The target is a plectin/eS10 N-terminal domain-containing protein from Tubulinosematidae, possibly just one domain of it: MRRIKTEHILLMKKHLAEKNGIVVEDIVKGNHPVLNIPNLDVMCFCKSLEGKGMAKKTHVWKHSFYTLTKEGIIKLREELSYDVVLSVNLEQTANLNEETAIIN

The starting binder is a helical miniprotein of 79 residues: SKIREIKKLIKPAIKMIEKKGEDKNLIIFWLEYIVVMLEKRKEKKAAKSMKPVIEALKSGSSSSDKLAKMLYAVLKELQ

Predicted structure:
């Protein structure tokens, strides 16, 4: 499994948690049109989810759909909730500083 | 040719809508992906036409036949 940047993993997790699935073109070249990350990163990450029973693959003309299973939805949202809580705390700290400068 | 590829994505959506028992969330997700592809291709009218189909699916307010008809209309707009 290729090493995927942490930023790209977070983008895919957020997308999957929001949409309960992701579509990727079956071409290793190029970037995902929504996430603007390499298609290969999406493929590799989603194949890992499929192997864990967290996603199911459906093939549609030159594209692969990965939809989260019920187990996948629960587990991915738990994983993301820890990361989201940390991000919200950092954003709240940054927003608090910016609120004194921007709001009002 | 890129429009032709998007049209090939819409046809499976029509079949999924016409086939009873299909996962509604999968169909919605597929259509939303197509909207992104249409917007990236600057097919603004077709993307706009897709959104009522998605809303009707989410609300359950339209029959499968009506939804399929709406998608066939989107295909014609891409001609």
């Amino acid at each position: 499994m290729r090493r995927i940047k942490t930023e790209h993993i977070l983008l895919m997790k957020k997308h999957l948690a929001e949409k309960n699935g992701i579509v990727v073109e079956d071409i290793v070249k190029g970037n995902h049109p929504v996430l603007n990350i390499p298609n290969l990163d999406v493929m590799c990450f989603c194949k890992s989810l499929e192997g864990k029973g967290m996603a199911k693959k459906t093939h549609v003309w030159k594209h692969s759909f990965y939809t989260l299973t019920k187990e996948g939805i629960i587990k991915l949202r738990e994983e993301l909730s820890y990361d989201v809580v940390l991000s919200v705390n950092l954003e709240q700290t940054a927003n608090l500083n910016e609120e004194t400068a921007i709001i009002n | 040719s890129k429009i032709r590829e998007i049209k090939k994505l819409i046809k499976p959506a029509i079949k999924m809508i016409e086939k009873k028992g299909e996962d509604k969330n999968l169909i919605i997700f597929w259509l939303e992906y197509i909207v992104v592809m249409l917007e990236k291709r600057k097919e603004k009218k077709a993307a706009k036409s897709m959104k009522p189909v998605i809303e009707a699916l989410k609300s359950g307010s339209s029959s499968s036949d009506k939804l399929a008809k709406m998608l066939y209309a989107v295909l014609k707009e891409l001609q």

The site spans the target's strand residues G21, I22, V23, E25, V60, H63 and F65, with K19 on a helix and P33, V34 and W61 in loops. The binder's first helix lies against target V60, W61 and H63, while its second runs across the strands to target K19 and the P33 loop. All structures and outcomes here come from computational prediction, and none is measured.

## Design 1: N25->L

Binder N25, in the second helix, has no lasting contact with the target. Leucine is predicted to be tolerated, leaving the ranking about level. It finds no partner either, so the added hydrophobic surface probably goes unused. The starting sequence remains the working design.

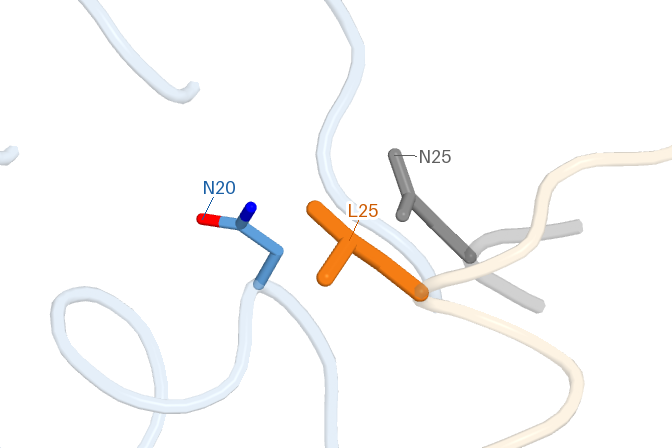
N25->L near target N20, with the old side chain in gray, the new one in orange and target residues in blue. These views use one predicted model apiece and draw its polar contacts as dashes; the description keeps to bonds found in a majority of the models.

## Design 2: E5->N

Binder E5, in the first helix, sits near the like charge of target E25. The replacement is predicted to be harmless, with no clear gain. Asparagine rests on target W61, and binder V36 picks up target P33. Removing the charge achieves little, suggesting that any repulsion is weak, and E5 stays.

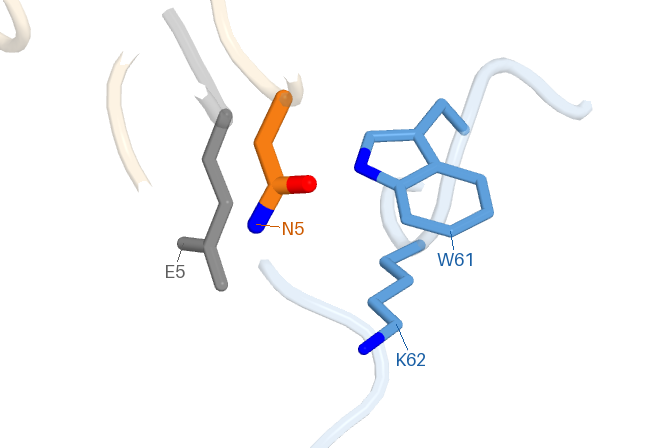
E5->N with target W61 and K62.

## Design 3: Y33->L

Binder Y33, in the second helix, lies against target V23 and H63 and hydrogen bonds to the histidine. With leucine the design ranks lower. Its binding arrangement is too uncertain to read contacts from, though losing both a broad ring and a hydroxyl is a plausible cause. Y33 is kept.

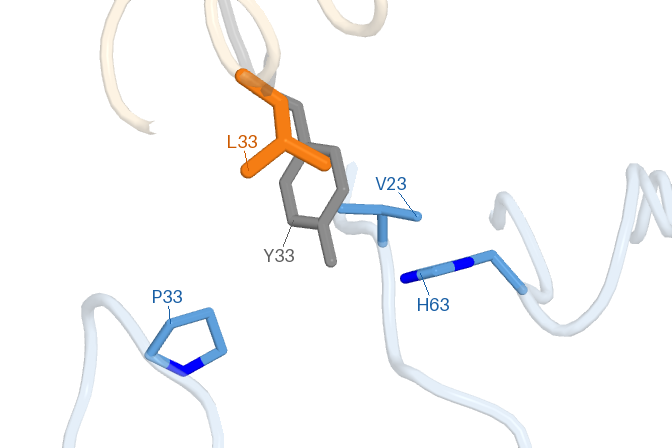
Y33->L with target V23, P33 and H63.

## Design 4: F29->L

Binder F29, also in the second helix, covers target K19, G21, I22 and V23. Leucine is predicted to be strongly advantageous, and this becomes the working design.

Of those partners, L29 keeps only G21. Farther along, binder Y33 and V36 now meet target P33 and binder K40 hydrogen bonds to target N36, while binder P12 eases away from target V60. The ring may have propped the helix up, with a smaller side chain letting it settle against the loop. A residue with many contacts is not necessarily a good fit.

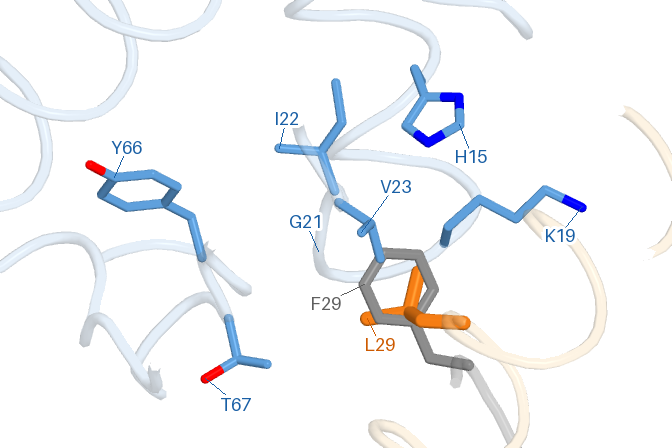
F29->L with target residues including K19, G21, I22 and V23.

## Design 5: L9->F

In the working design, binder L9 in the first helix only grazes target H63. Phenylalanine is predicted to be damaging and is not adopted. It makes fuller contact with H63, but the hydrogen bond from binder K40 to target N36 disappears. A rigid ring here may shift the binder at the expense of contacts elsewhere.

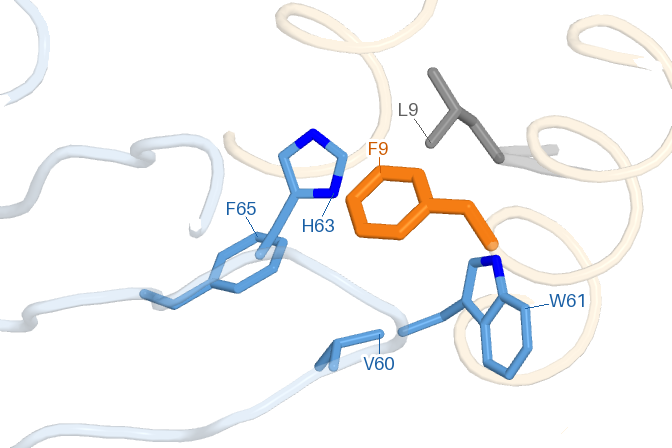
L9->F with target V60, W61, H63 and F65.

## Design 6: W30->Y/V36->W

In the binder's second helix, W30 sits on target V23, H63 and F65, and V36 touches target P33 and V34. The pair ranks lower and is dropped.

Y30 contacts target V60 and F65, and W36 reaches only P33. Binder N25 and L26 gain target N20 and T67, respectively, but binder Y33 and M37 leave target P33, and binder K40 loses its hydrogen bond to that residue's backbone. The helix seems to tilt away from the loop, though either replacement could be responsible.

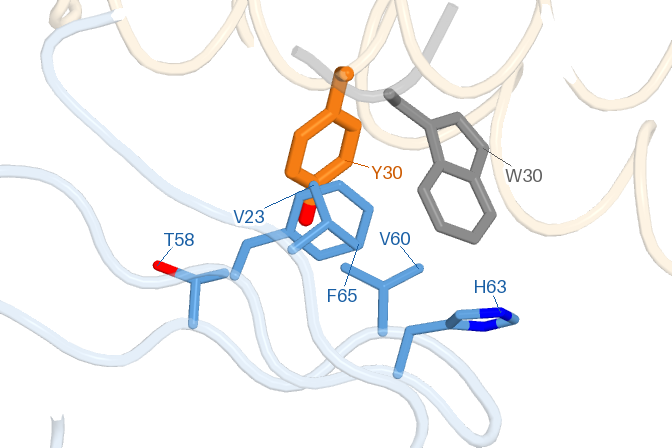
W30->Y with target V23, T58, V60, H63 and F65.

## Design 7: P52->R

Binder P52 lies in the third helix, clear of the target. Arginine leaves the ranking essentially unchanged. It also stays out of contact, which probably explains the indifference, and it is not carried forward.

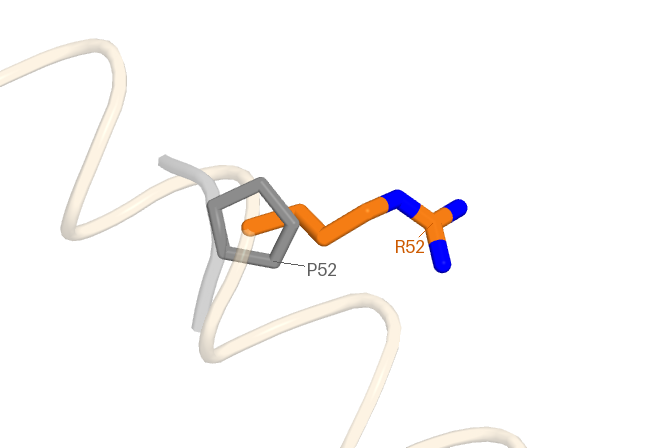
P52->R, with no target residue near enough to show.

## Design 8: W30->Y/Y33->L

Binder W30 contacts target V23, H63 and F65, while binder Y33 contacts target V23, P33 and H63, with a hydrogen bond to the last. Replacing both is predicted to be very harmful, so both stay.

Y30 again lies on target V60 and F65. L33 retains target V23 and H63 but loses P33 and the hydrogen bond. Binder M37 also leaves target P33, and binder K40 lets go of target N36. Shrinking two central aromatics probably underfills the interface. Y33->L alone already hurt the starting binder, whereas the share due to W30->Y is unknown.

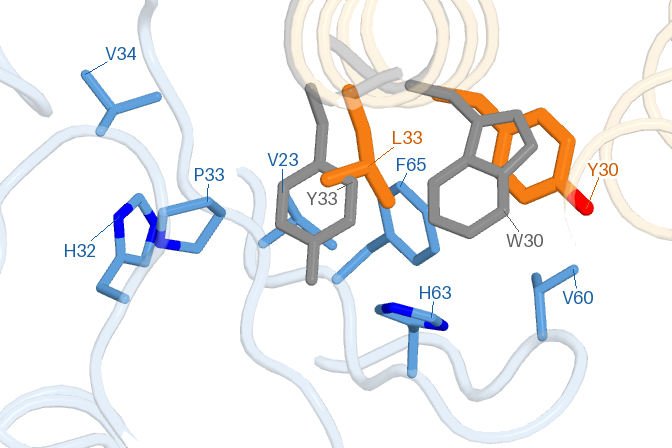
W30->Y/Y33->L with target residues including V23, P33, V60, H63 and F65.

## Design 9: L29->F/K40->L

Binder L29 touches target G21. Binder K40, late in the second helix, rests on target P33 and hydrogen bonds to its backbone and to target N36. This design ranks far lower and is set aside.

F29 regains target K19, G21, I22 and V23, but the salt bridge from binder E32 to target K19 goes, as does the contact of binder V36 with target P33. L40 still touches P33, without the hydrogen bonds. The result agrees with the preference for leucine in design 4, so the cost of losing the lysine cannot be separated out.

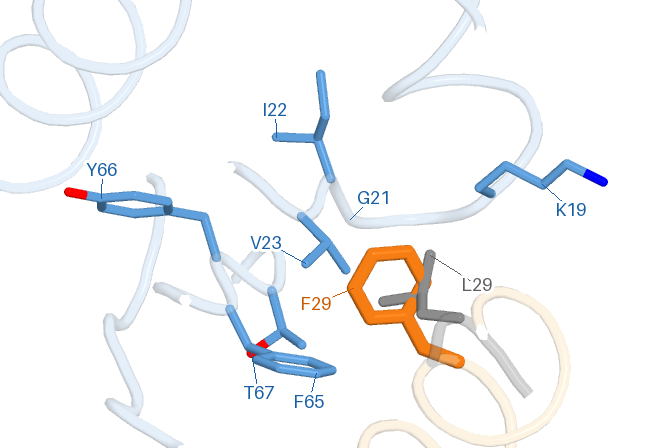
L29->F with target residues including K19, G21, I22 and V23.

## Design 10: L29->H

Binder L29, lying over target G21, is now replaced alone. Histidine is predicted to be damaging, and leucine stays. H29 contacts target K19 and F65, while binder W30 loses F65. A flat, polar ring seems less suited to this largely nonpolar patch than a compact aliphatic group, and it may displace the neighboring tryptophan.

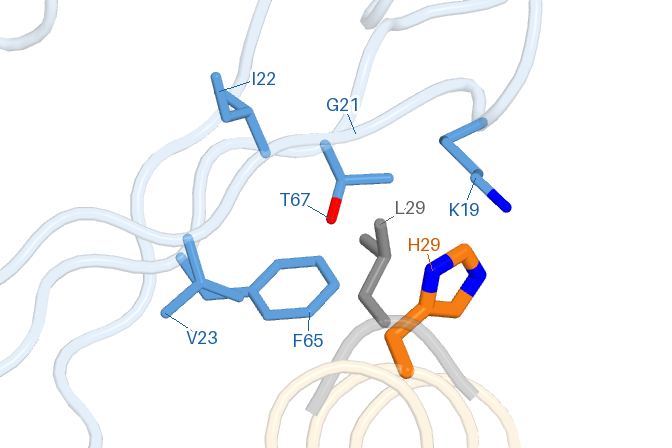
L29->H with target residues including K19, G21 and F65.

## Design 11: P12->V/M37->L

Binder P12, in the first helix, only skims target V60 and W61, and binder M37, in the second, rests on target P33. Together the replacements are predicted to be highly advantageous, giving a new working design.

V12 and L37 make much the same contacts as their predecessors, and binder M16 gains target F65. That hardly explains so large a change. Removing a proline may regularize the first helix, and leucine may sit more snugly on the loop, but neither replacement can be credited alone.

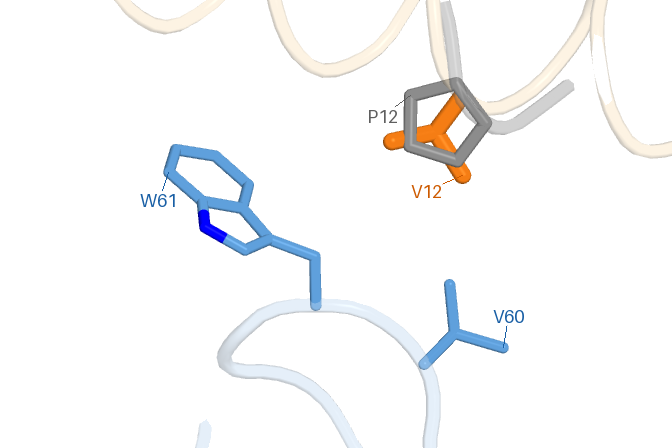
P12->V with target V60 and W61.

## Design 12: E32->Q/L37->W

Binder E32, in the second helix, forms a salt bridge with target K19, and binder L37 lies on target P33. The combination is predicted to be harmful and is not kept.

Neutral Q32 only brushes K19, while W37 stays on P33. Binder L9 loses target H63, and binder K40 loses its hydrogen bond to target N36. The missing charge pair, the bulky indole or both could account for the decline.

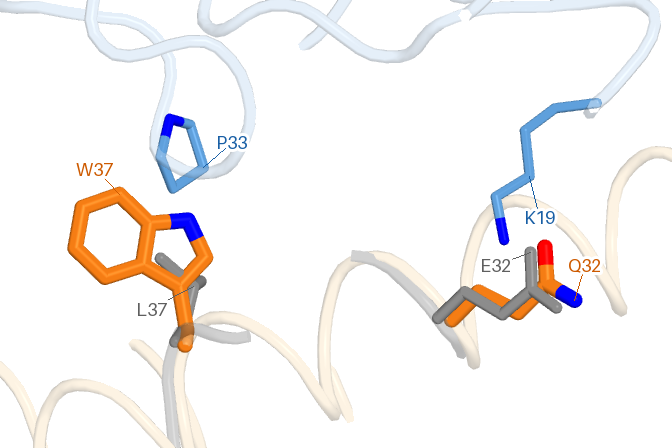
E32->Q/L37->W with target K19 and P33.

## Design 13: L37->Y

Here binder L37, against target P33, changes by itself. Tyrosine ranks lower, so leucine is retained. Y37 still touches P33, but binder L9 parts from target H63, as in design 12. A large aromatic at position 37 may wedge the first helix away from the target.

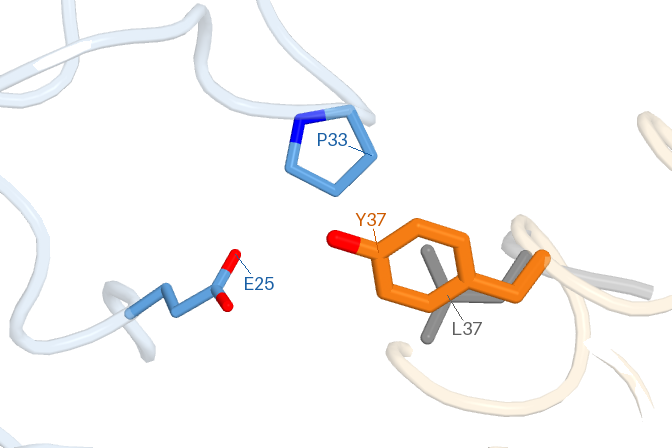
L37->Y with target E25 and P33.

## Design 14: E55->R

Binder E55, in the third helix, has no stable partner on the target. Reversing its charge is predicted to be harmless but brings no benefit. R55 is likewise out of contact, apparently too remote to matter, and the working design keeps E55.

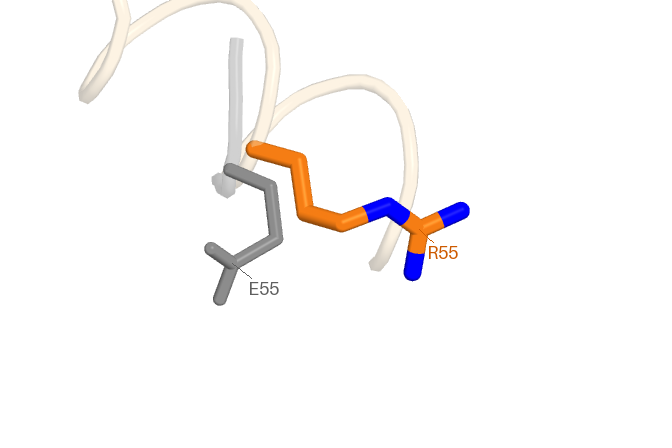
E55->R, with no target residue close enough to draw.

## Design 15: L29->Y/E32->R

Binder L29 now touches target G21 and F65, and binder E32 pairs with target K19. The two replacements are predicted to be severely damaging and are discarded.

Y29 spreads over target K19, G21, I22, V23 and F65, hydrogen bonding to target H15 and the backbone of V23. Yet binder M16 and W30 both lose target F65, and R32 puts a positive charge beside target K19. Crowding and repulsion are both plausible, and these new hydrogen bonds do not rescue the design.

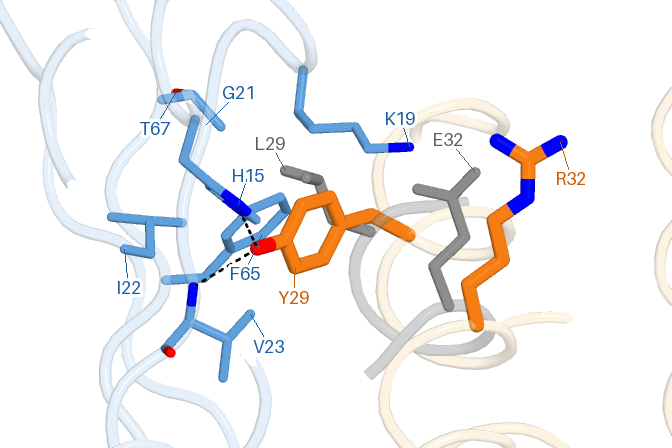
L29->Y/E32->R with target residues including H15, K19, V23 and F65.

## Design 16: E32->D

Binder E32 supplies the salt bridge to target K19. Aspartate is predicted to be tolerated, ranking about level. D32 preserves the bridge, suggesting that the exact length of the acidic side chain matters little. The working design stays with E32.

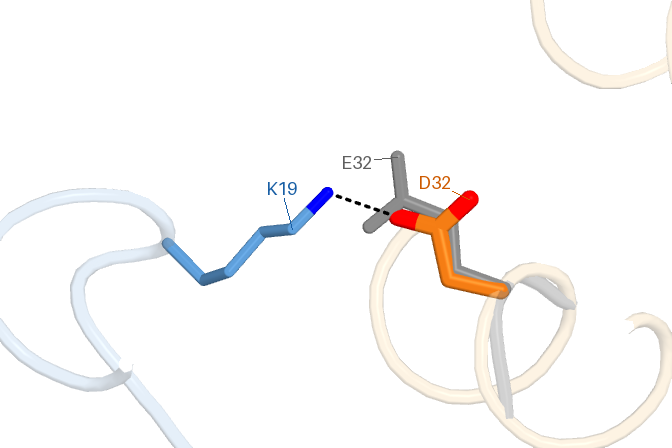
E32->D with target K19.

## Design 17: L9->M

Binder L9 at this stage lies against target W61 and H63. Methionine is predicted to be helpful and enters the working design.

M9 keeps both partners, while binder E5 gains contact with target W61 and a salt bridge to target K62. A flexible, unbranched side chain may fit against these rings better than leucine or the phenylalanine of design 5, letting the first helix settle closer.

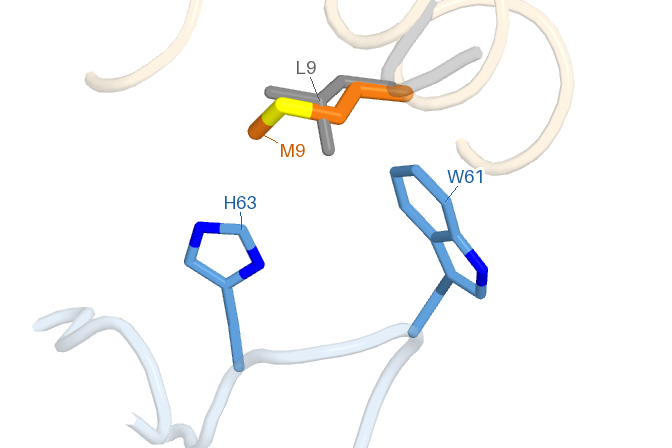
L9->M with target W61 and H63.

## Design 18: A73->K

Binder A73, in the fourth helix, does not engage the target. With lysine the ranking hardly moves. K73 forms no lasting contact either, consistent with a position outside the interface, and alanine remains.

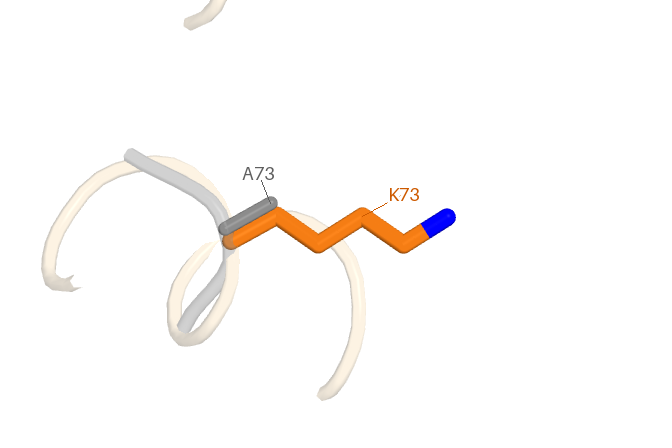
A73->K, with no target residue within drawing range.

## Design 19: E5->G

Binder E5 now rests on target W61 and pairs with target K62. Glycine is predicted to be tolerated, with no clear change in rank, and is not adopted. G5 has only a faint contact with W61 and cannot form the salt bridge. That bridge therefore seems dispensable and is unlikely to explain the gain in design 17.

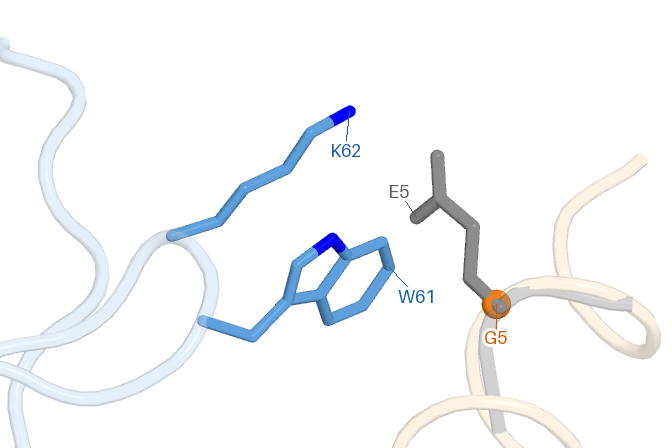
E5->G with target W61 and K62.

## The resulting binder

The best design overall is design 17, which carries L9->M/P12->V/F29->L/M37->L: SKIREIKKMIKVAIKMIEKKGEDKNLIILWLEYIVVLLEKRKEKKAAKSMKPVIEALKSGSSSSDKLAKMLYAVLKELQ

It ranks far higher than the starting binder, and its interface is predicted with confidence.

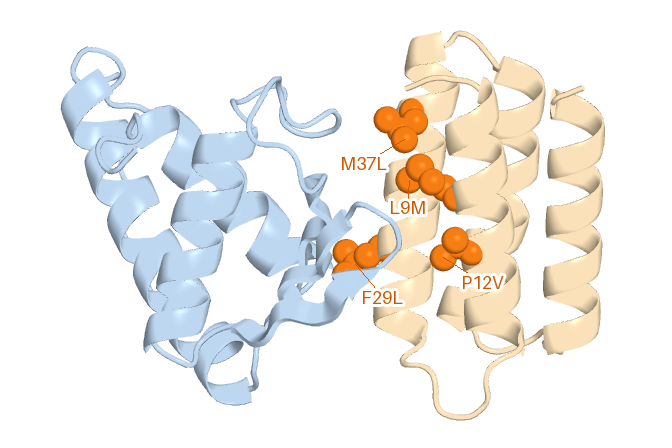
The whole final complex, with the target in pale blue, the binder in pale orange and the side chains that differ from the start as orange spheres.

The predictions favor a hydrophobic center on the binder's second helix. Binder W30 covers target V23, V60, H63 and F65, and binder Y33 spans target V23, P33 and H63, although its earlier hydrogen bond is not seen in the final model. Both are best left as large aromatics, with the more direct evidence for Y33. Binder M16 and L26 add to the packing around target F65.

Beside that center, the predictions favor aliphatic side chains of moderate size: leucine at binder position 29 over target K19, G21 and F65, methionine at 9 against target W61 and H63, and valine at 36 and leucine at 37 on the target's P33 loop. Leucine at 37 is supported jointly with valine in place of proline at 12. Rings at 9, 29 and 37 are the main thing to avoid, since each ranks below leucine there, even where it adds contacts.

At the edges, the predictions favor keeping an acid at binder position 32 for target K19 and lysine at 40 for target P33 and N36, though these were removed only alongside other replacements. A positive charge facing target K19 looks unfavorable. The replacements tried at binder positions 5, 25, 52, 55 and 73 make little predicted difference, so the fit along the hydrophobic face appears to matter most.